# Reading the interface of a minibinder against a C40 family peptidase

The target was a C40 family peptidase from Betaproteobacteria, or possibly one domain of it.

Target sequence: MPVLARAQSAPPADVPVAELDPNTHPSRRPPGDEVVMRSLSFLDTPYRYGGTSRATGLDCSALVQKVFAEAVGMQLPRTARAQAGAGKHVSRKALRPGDLVFFNTRHRAYSHVGIYLGNDRFVHAPSKGSVVRIEHLSVRYWSRRFNGARRLINPPTQLSAVSDQ

The site combined a helix, neighboring strands and loops, placing hydrophobic side chains among charged ones. The binder was a helical miniprotein of 88 residues.

Starting binder sequence: EFDELARQMLAIADSASLESPNLYEQFRRFVRLFKRYLRLRREQGDSDARYRRLFNKFQALTKIYLRNFGISASSFNLAESFGIEFPQ

Here is the predicted structure of the unmutated complex.
Amino acid sequence: MPVLARAQSAPPADVPVAELDPNTHPSRRPPGDEVVMRSLSFLDTPYRYGGTSRATGLDCSALVQKVFAEAVGMQLPRTARAQAGAGKHVSRKALRPGDLVFFNTRHRAYSHVGIYLGNDRFVHAPSKGSVVRIEHLSVRYWSRRFNGARRLINPPTQLSAVSDQ
Amino acid sequence: EFDELARQMLAIADSASLESPNLYEQFRRFVRLFKRYLRLRREQGDSDARYRRLFNKFQALTKIYLRNFGISASSFNLAESFGIEFPQ
């Protein structure tokens, strides 16, 4: 009978988060998924005028800065207006998850910004007394104030549109 | 206390489904409670078994929620993506 060697390659100790990935789709990592994922991780962060901290609060453009820095290492300008000069123009009909959406909230173009999530939804830090939350572009208040969108990275591809783009 | 936090978290996770009309609210509440649990565990200690159970529920609920956005959560480190610290 051959000697049975004991297996000494220990698994990583205490990996409770390692649901190792039999369900991973190695060929389907849409470029904008990391941006969308990171924006969702900021839900319920308090709004703070001029705020730049996840712990104490964020304003609308700081949320965008943090998401893109954390998701893709991209450094964006501090203000919504400056962010509106980045990337390429996207029409409202061509919005994809991860695109920036801009609004005129004080009779000033590009005075407010959020991140489009798909299916009429965007995430933003809206105003004092509120938190980062998801809202719908078709809501009259936002629809009337929409004044542009920018694409900084390739967003996730929608299933019905995939053909080899 | 840990028992009360765990009870609330398990109730949310057990009732959540892709068809839940308030899935967004369920997810937000669960994450908020889980972050509170993790803070208390860091300060006072708690069993690894309870932590592992609650973390597995966090992963399952997050996977359900992300399907609303067409995202497969299995390709991400969910704790890192949501800014949740692991116990030391």
């Amino acid at each position: 009978m051959p000697v049975l060697a004991r297996a000494q390659s220990a698994p990583p100790a205490d990996v409770p988060v390692a649901e190792l990935d039999p369900n991973t789709h190695p060929s389907r990592r849409p470029p904008g998924d990391e941006v969308v994922m990171r924006s969702l991780s900021f839900l319920d962060t308090p709004y703070r005028y001029g705020g730049t901290s996840r712990a104490t609060g964020l304003d609308c453009s700081a949320l965008v800065q943090k998401v893109f820095a954390e998701a893709v290492g991209m450094q964006l300008p501090r203000t919504a207006r400056a962010q509106a000069g980045a990337g390429k123009h996207v029409s409202r009909k061509a919005l994809r998850p991860g695109d920036l959406v801009f609004f005129n909230t004080r009779h000033r173009a590009y005075s407010h910004v959020g991140i489009y999530l798909g299916n009429d939804r965007f995430v933003h830090a809206p105003s004092k007394g509120s938190v980062v939350r998801i809202e719908h572009l078709s809501v009259r208040y936002w629809s009337r104030r929409f004044n542009g969108a920018r694409r900084l990275i390739n967003p996730p591809t929608q299933l019905s549109a995939v053909s080899d783009q | 206390e840990f028992d009360e936090l765990a009870r609330q978290m398990l109730a949310i996770a057990d009732s959540a489904s892709l068809e839940s009309p308030n899935l967004y609210e369920q997810f937000r509440r669960f994450v908020r409670l889980f972050k509170r649990y993790l803070r208390l565990r860091r300060e006072q200690g708690d069993s690894d078994a309870r932590y592992r159970r609650l973390f597995n529920k966090f992963q399952a609920l997050t996977k359900i929620y992300l399907r609303n956005f067409g995202i497969s959560a299995s390709s991400f480190n969910l704790a890192e993506s949501f800014g949740i610290e692991f116990p030391q």

Nothing was assayed; all structures and effects on binding were a model's predictions. Each step made replacements in the binder and compared the variant with the current lead, the best design up to that point.

## 1. Positions 28 and 51

The opening step changed arginine 28 to phenylalanine and tyrosine 51 to aspartate. Arg28, in helix 2, formed a salt bridge with target Asp44, while Tyr51, in helix 3, had no consistent contact.

The pair was predicted to weaken binding, and the variant could not be placed reliably on the target. Giving up a charge pair without compensation may have hurt, but either replacement could have been responsible.

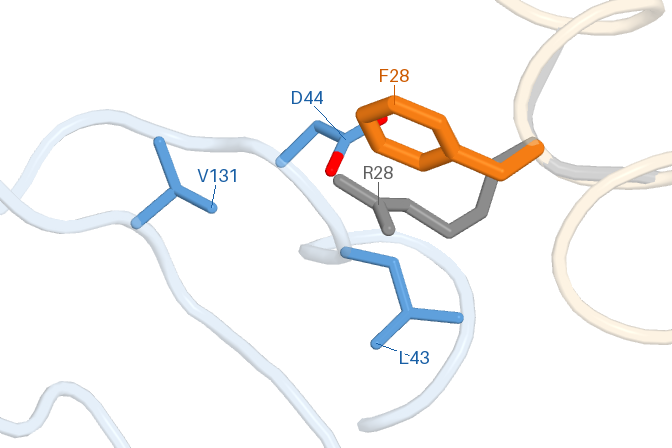
Arginine 28 to phenylalanine, overlaid on the earlier pose near target Leu43, Asp44 and Val131, with the old side chain gray, the new one orange and target residues blue. Throughout, dashed lines are the polar contacts of just the one model drawn; the discussion ignores those that don't recur across predictions.

## 2. Positions 69 and 80

Next came phenylalanine 69 to alanine and glutamate 80 to glutamine. Phe69, in helix 3, rested against target Leu40, Leu117 and Arg121; Glu80, in helix 4, had no regular partner.

Predicted binding weakened, leaving the bound arrangement uncertain. Alanine's methyl group probably could not fill the space of the ring.

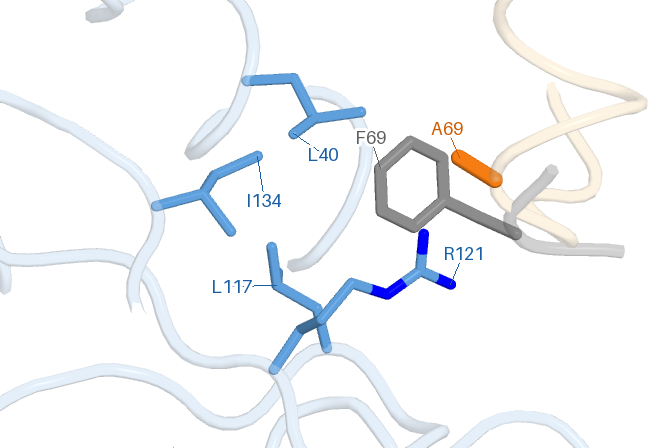
Phenylalanine 69 to alanine, overlaid on the earlier pose beside target Leu40, Leu117 and Arg121.

## 3. Positions 63 and 71

This step combined lysine 63 to asparagine with isoleucine 71 to tryptophan. Lys63, in helix 3, paired with target Glu19, and Ile71, in the following loop, touched target Asp33 and Val36.

Together they were predicted to impair binding, and no dependable pose emerged. The missing charge, the bulkier ring or both may have contributed.

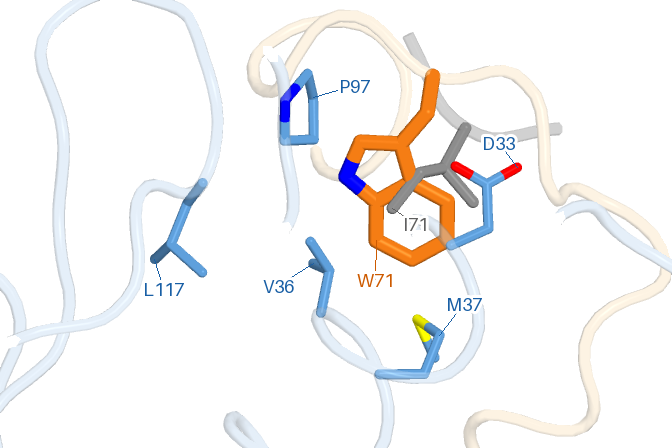
Isoleucine 71 to tryptophan near target Asp33, Val36 and Pro97.

## 4. Positions 69 and 80

The replacements were phenylalanine 69 to tyrosine, at the contact with target Leu40, Leu117 and Arg121, and glutamate 80 to aspartate, which shortened a side chain with no stable partner.

The model predicted weaker binding and gave no trustworthy pose. Burying a hydroxyl is costly without a hydrogen bond, which might have counted against tyrosine.

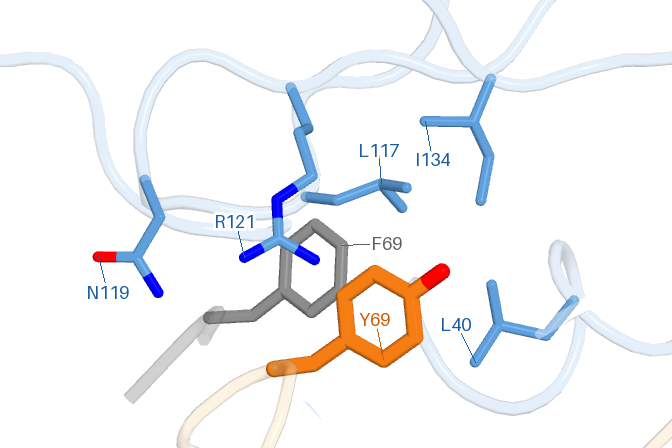
Phenylalanine 69 to tyrosine among target Leu40, Leu117, Asn119 and Arg121.

## 5. Positions 52 and 80

Here arginine 52 to tyrosine accompanied glutamate 80 to aspartate. Of the two old residues, only Arg52, in helix 3, engaged the target, through a salt bridge to its Asp14.

This combination was predicted to weaken binding, and its placement was unresolved. Neutral tyrosine could not preserve the charge pair, a possible cause.

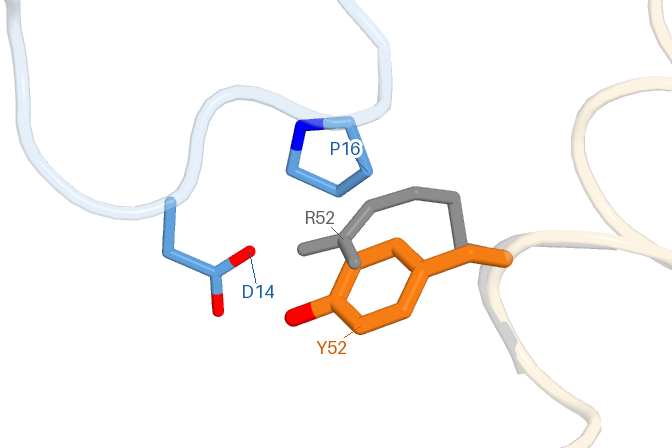
Arginine 52 to tyrosine, overlaid on the earlier pose near target Asp14 and Pro16.

## 6. Position 71

A single replacement, isoleucine 71 to tyrosine, altered the loop residue lying against target Asp33 and Val36.

On its own, it was predicted to impair binding, with no reliable complex. Taken with the tryptophan variant, this suggested that the spot suited a compact aliphatic side chain better than a large ring.

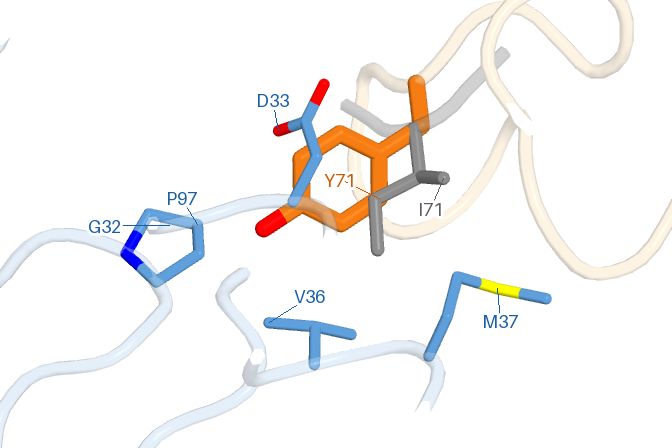
Isoleucine 71 to tyrosine beside target Asp33, Val36 and Met37.

## 7. Positions 52 and 74

Arginine 52 to leucine was paired with serine 74 to threonine. Arg52 bridged to target Asp14, whereas the loop residue Ser74 made no lasting contact.

Binding was predicted to weaken, and the pose was uncertain. Both variants at position 52 removed its positive charge, a plausible shared cause, although neither tested it alone.

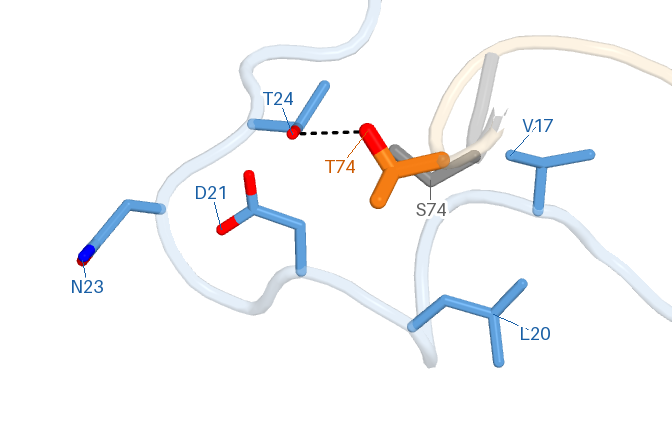
Serine 74 to threonine near target Val17, Leu20 and Asp21.

## 8. Position 24

This step changed tyrosine 24 to aspartate in helix 2. Tyr24 lay against target Leu43 and Ile134 and hydrogen-bonded to the latter's backbone.

The replacement was predicted to strengthen binding greatly, and the variant became the current lead. Asp24 touched target Arg121 and Ile134, forming a salt bridge with Arg121 and a hydrogen bond with target His136. A short carboxylate apparently suited these polar partners.

The binder also shifted. Its Phe27 reached target Leu40 and its Arg28 reached target Val131 and Arg133, while its Phe69 left Leu40 and its Asn68 lost a backbone hydrogen bond to Arg121. One replacement had rearranged contacts well beyond its own position.

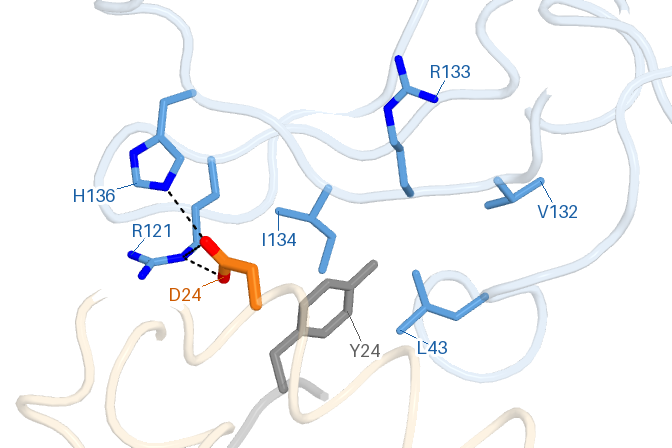
Tyrosine 24 to aspartate among target Leu43, Arg121, Ile134 and His136.

## 9. Positions 66 and 69

With Asp24 carried forward, helix 3 received leucine 66 to threonine and phenylalanine 69 to isoleucine. Leu66 touched target Met37, and Phe69 now lay against target Val36, Leu117, Gly118 and Arg121.

These were predicted to impair binding severely, with no credible pose. Both new residues were smaller and beta-branched, so they may have reduced hydrophobic contact and destabilized the helix.

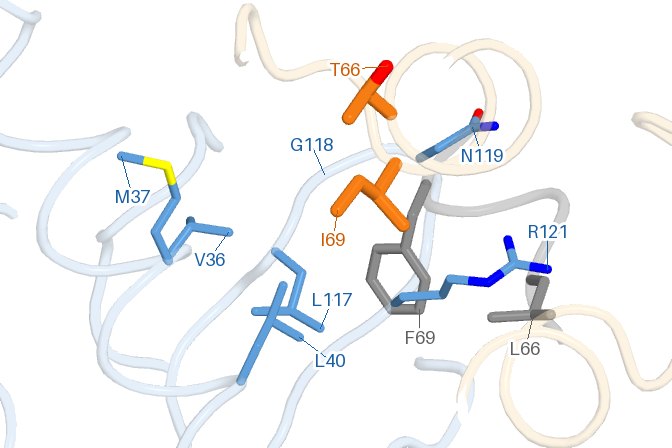
Phenylalanine 69 to isoleucine and leucine 66 to threonine near target Val36, Met37, Leu117 and Arg121.

## 10. Positions 24 and 35

In helix 2, aspartate 24 to glutamate joined lysine 35 to arginine. Asp24 engaged target Arg121, Ile134 and His136, while Lys35 hydrogen-bonded to the backbone of target Ser41 and Leu43.

Although both charges were conserved, predicted binding weakened sharply. Glu24 kept only the Ile134 contact, and Arg35 merely grazed the lysine's partners. A salt bridge gained between binder Arg32 and target Asp44 did not compensate. Side-chain length and shape seemed to matter alongside charge.

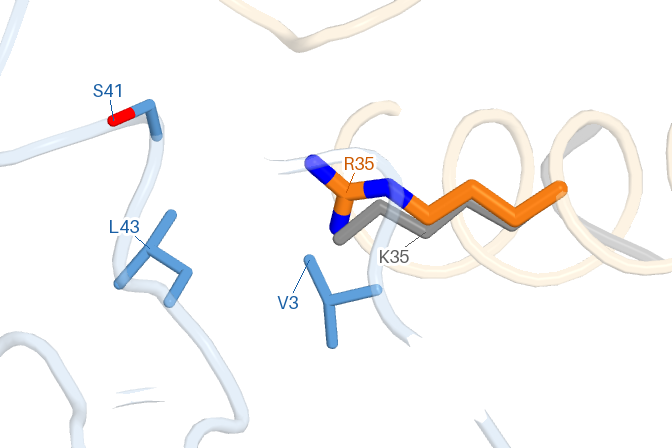
Lysine 35 to arginine near target Ser41 and Leu43, with the old binder overlaid on the new pose.

## 11. Position 28

Arginine 28 to lysine was tried alone. Arg28 lay along target Val131 and Arg133 and paired with target Asp44.

The change was predicted to weaken binding greatly. Lys28 lost the salt bridge and only brushed the other two residues. Lacking arginine's reach and flat guanidinium group, it apparently surrendered contacts and made none in return.

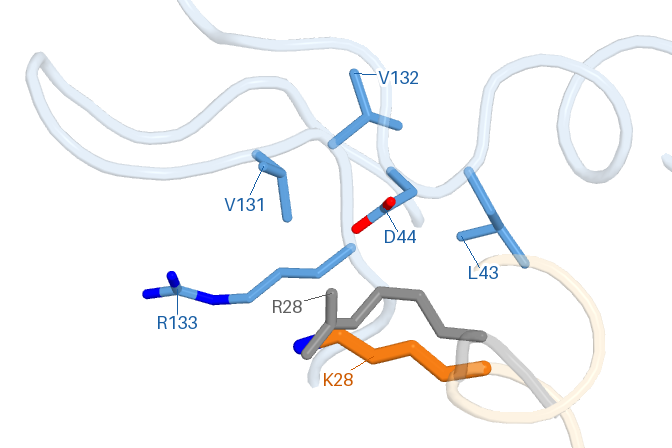
Arginine 28 to lysine beside target Asp44, Val131 and Arg133.

## 12. Positions 24 and 69

This variant carried aspartate 24 to glutamate and phenylalanine 69 to leucine. Both old residues met target Arg121, Asp24 through a salt bridge and Phe69 through packing.

A large impairment of binding was predicted. This time Glu24 retained the bonds to target Arg121 and His136, but Leu69 lacked the ring's contacts with target Val36 and Gly118, and binder Arg28 left target Val131 and Arg133. Poorer packing was a likely cause, though the two replacements could not be separated.

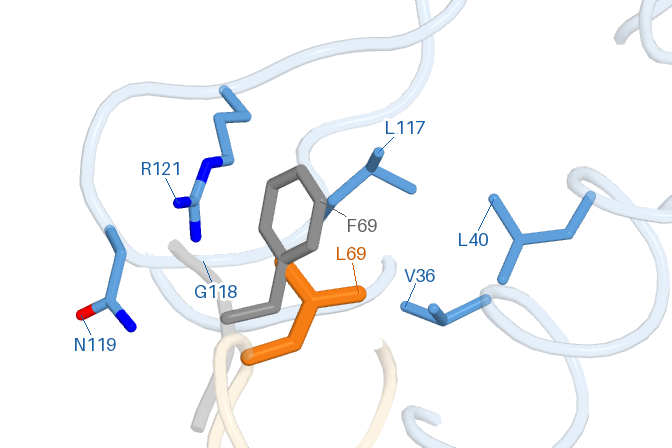
Phenylalanine 69 to leucine among target Val36, Leu117, Gly118 and Arg121.

## 13. Positions 69 and 82

Phenylalanine 69 to tyrosine came with phenylalanine 82 to valine. Phe69 occupied the patch around target Leu117, and Phe82, in helix 4, covered target Leu40 and Ser41.

Modelled binding was much weaker, and the binder's position was unclear. An added hydroxyl at one hydrophobic contact and lost bulk at another could each have been costly.

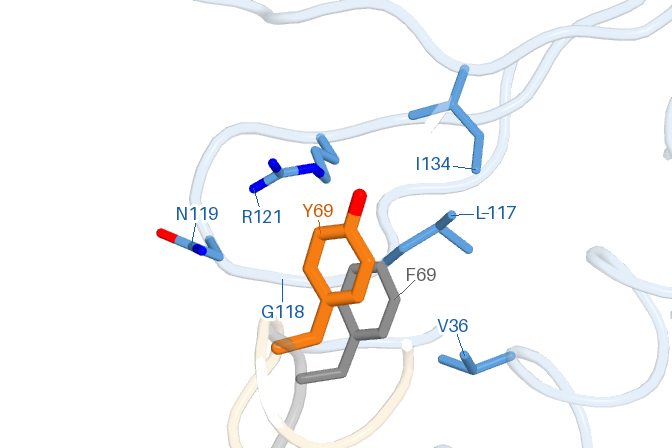
Phenylalanine 69 to tyrosine, overlaid on the earlier pose near target Val36, Leu117 and Arg121.

## 14. Positions 24 and 68

The step made two replacements, aspartate 24 to serine and asparagine 68 to alanine. Asp24 bonded to target Arg121 and His136; Asn68, in helix 3, touched the same arginine and hydrogen-bonded to target Asn119.

They were predicted to impair binding heavily, and no convincing pose remained. Losing the negative charge beside Arg121 was a reasonable explanation, perhaps compounded by losing the amide.

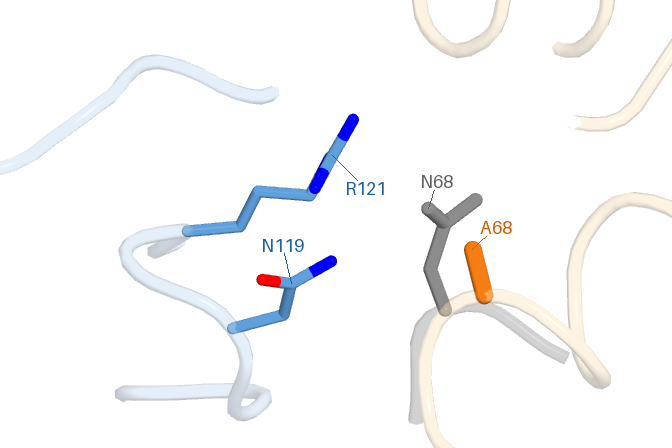
Asparagine 68 to alanine, overlaid on the earlier pose beside target Asn119 and Arg121.

## 15. Positions 3 and 72

Aspartate 3 to glutamate, in helix 1, was combined with serine 72 to aspartate, in a loop. Neither old residue consistently touched the target.

Predicted binding was essentially unchanged, so the current lead stayed. The new residues also lacked stable contacts, which probably explained the tolerance.

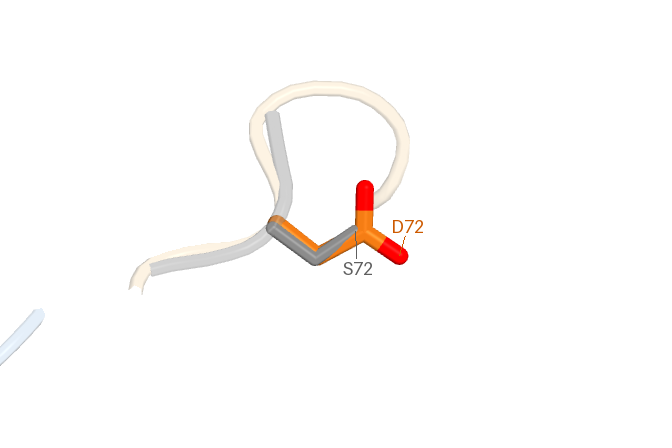
Serine 72 to aspartate, with no target residue near enough to draw.

## 16. Positions 28 and 86

Next were arginine 28 to glutamate and phenylalanine 86 to alanine. Arg28 contacted target Asp44, Val131 and Arg133, while Phe86, in the binder's tail, had no regular partner.

The pair was predicted to improve binding, and both entered the current lead. Glu28 lay against target Leu43, Arg133 and Ile134 and hydrogen-bonded to the Ile134 backbone. Binder Ser81 gained contact with target Met37, while binder Asn68 loosened from target Asn119 and Arg121.

Unlike lysine, glutamate exchanged the Asp44 salt bridge for new interactions, and its charge may have suited nearby Arg133. A contribution from Ala86 could not be excluded.

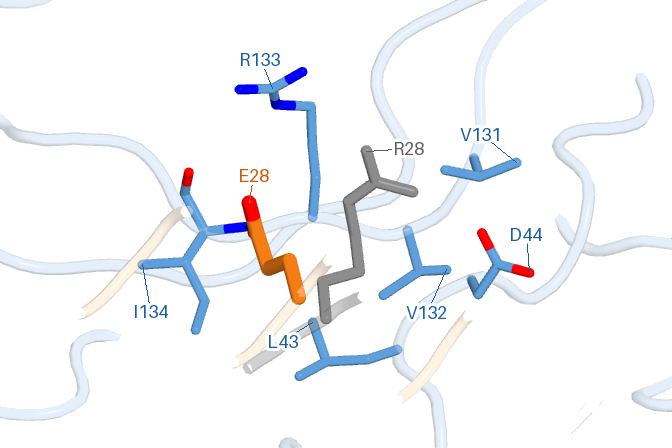
Arginine 28 to glutamate among target Leu43, Asp44, Arg133 and Ile134.

## 17. Positions 28 and 35

This step changed glutamate 28 to isoleucine and lysine 35 to isoleucine. The old residues hydrogen-bonded to the target backbone, at Ile134 and Leu43 respectively.

Binding was predicted to weaken substantially. The isoleucines still touched those residues, but the pose moved, and binder Tyr65 lost target Leu40 and Ile134. Hydrocarbon side chains cannot form hydrogen bonds, and the lost bonds may have held helix 2 in place.

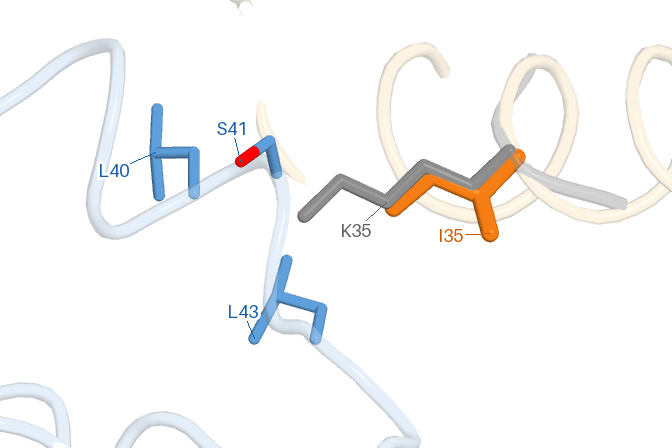
Lysine 35 to isoleucine near target Leu40, Ser41 and Leu43, with the old binder overlaid on the new pose.

## 18. Positions 68 and 82

Asparagine 68 to serine was paired with phenylalanine 82 to tryptophan. Asn68 now only skimmed target Asn119 and Arg121, and Phe82 rested on target Leu40 and Ser41.

The combination was predicted to strengthen binding and became the current lead. Ser68 hydrogen-bonded through its backbone to Asn119 and Arg121, and through its side chain to Arg121. Trp82 kept the old ring's partners. Binder Ile71 reached target Pro97 and binder Ser81 bonded to the backbone of target Met37, though some packing on target Arg29 and Arg121 was lost. The smaller serine may have allowed a closer approach, and the larger ring may have covered more surface, but neither was tested alone.

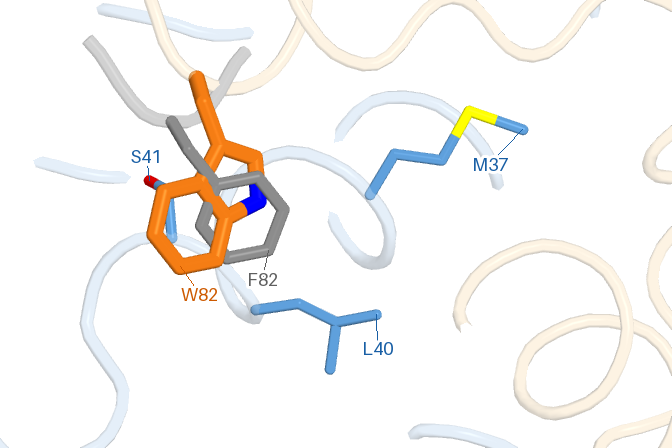
Phenylalanine 82 to tryptophan beside target Met37, Leu40 and Ser41.

## The best design and what the predictions favored

The design from step 18 ranked highest and was predicted to bind far better than the start. It carried Asp24, Glu28, Ser68, Trp82 and Ala86.

Final binder sequence: EFDELARQMLAIADSASLESPNLDEQFERFVRLFKRYLRLRREQGDSDARYRRLFNKFQALTKIYLRSFGISASSFNLAESWGIEAPQ

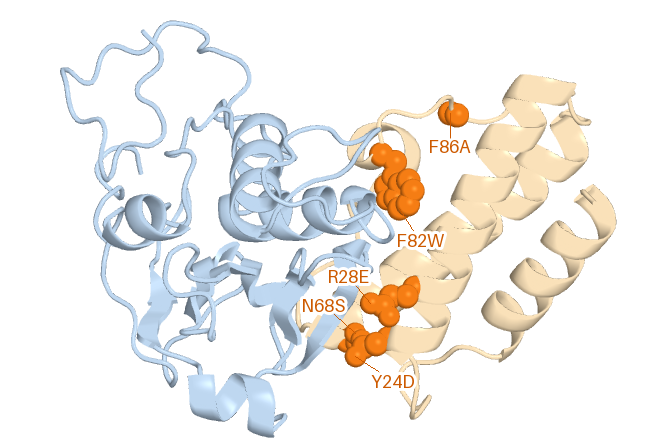
The whole final complex, with the target pale blue, the binder pale orange and side chains that differ from the start as orange spheres.

The predictions favored a hydrophobic center. Binder Phe27, Val31, Tyr65 and Trp82 covered the surface around target Leu40 and Leu43, while binder Leu66 and Phe76 met target Met37. Beside target Val36, the preferred binder residues were phenylalanine at 69 and a compact isoleucine at 71.

Around that center, they favored precisely sized polar groups on the binder. The clearest was aspartate at 24, facing target Arg121 and His136. Glutamate at 28 and lysine at 35 bonded to the target backbone, and serine at 68 engaged target Asn119 and Arg121, though the evidence for these came from paired replacements.

The predictions argued against large rings at binder position 71 and lysine at 28. Less directly, they discouraged replacing Phe69, shrinking the side chains at 66 or 82, lengthening or neutralizing Asp24, and trading the hydrogen bonds at 28 and 35 for hydrophobic contact alone.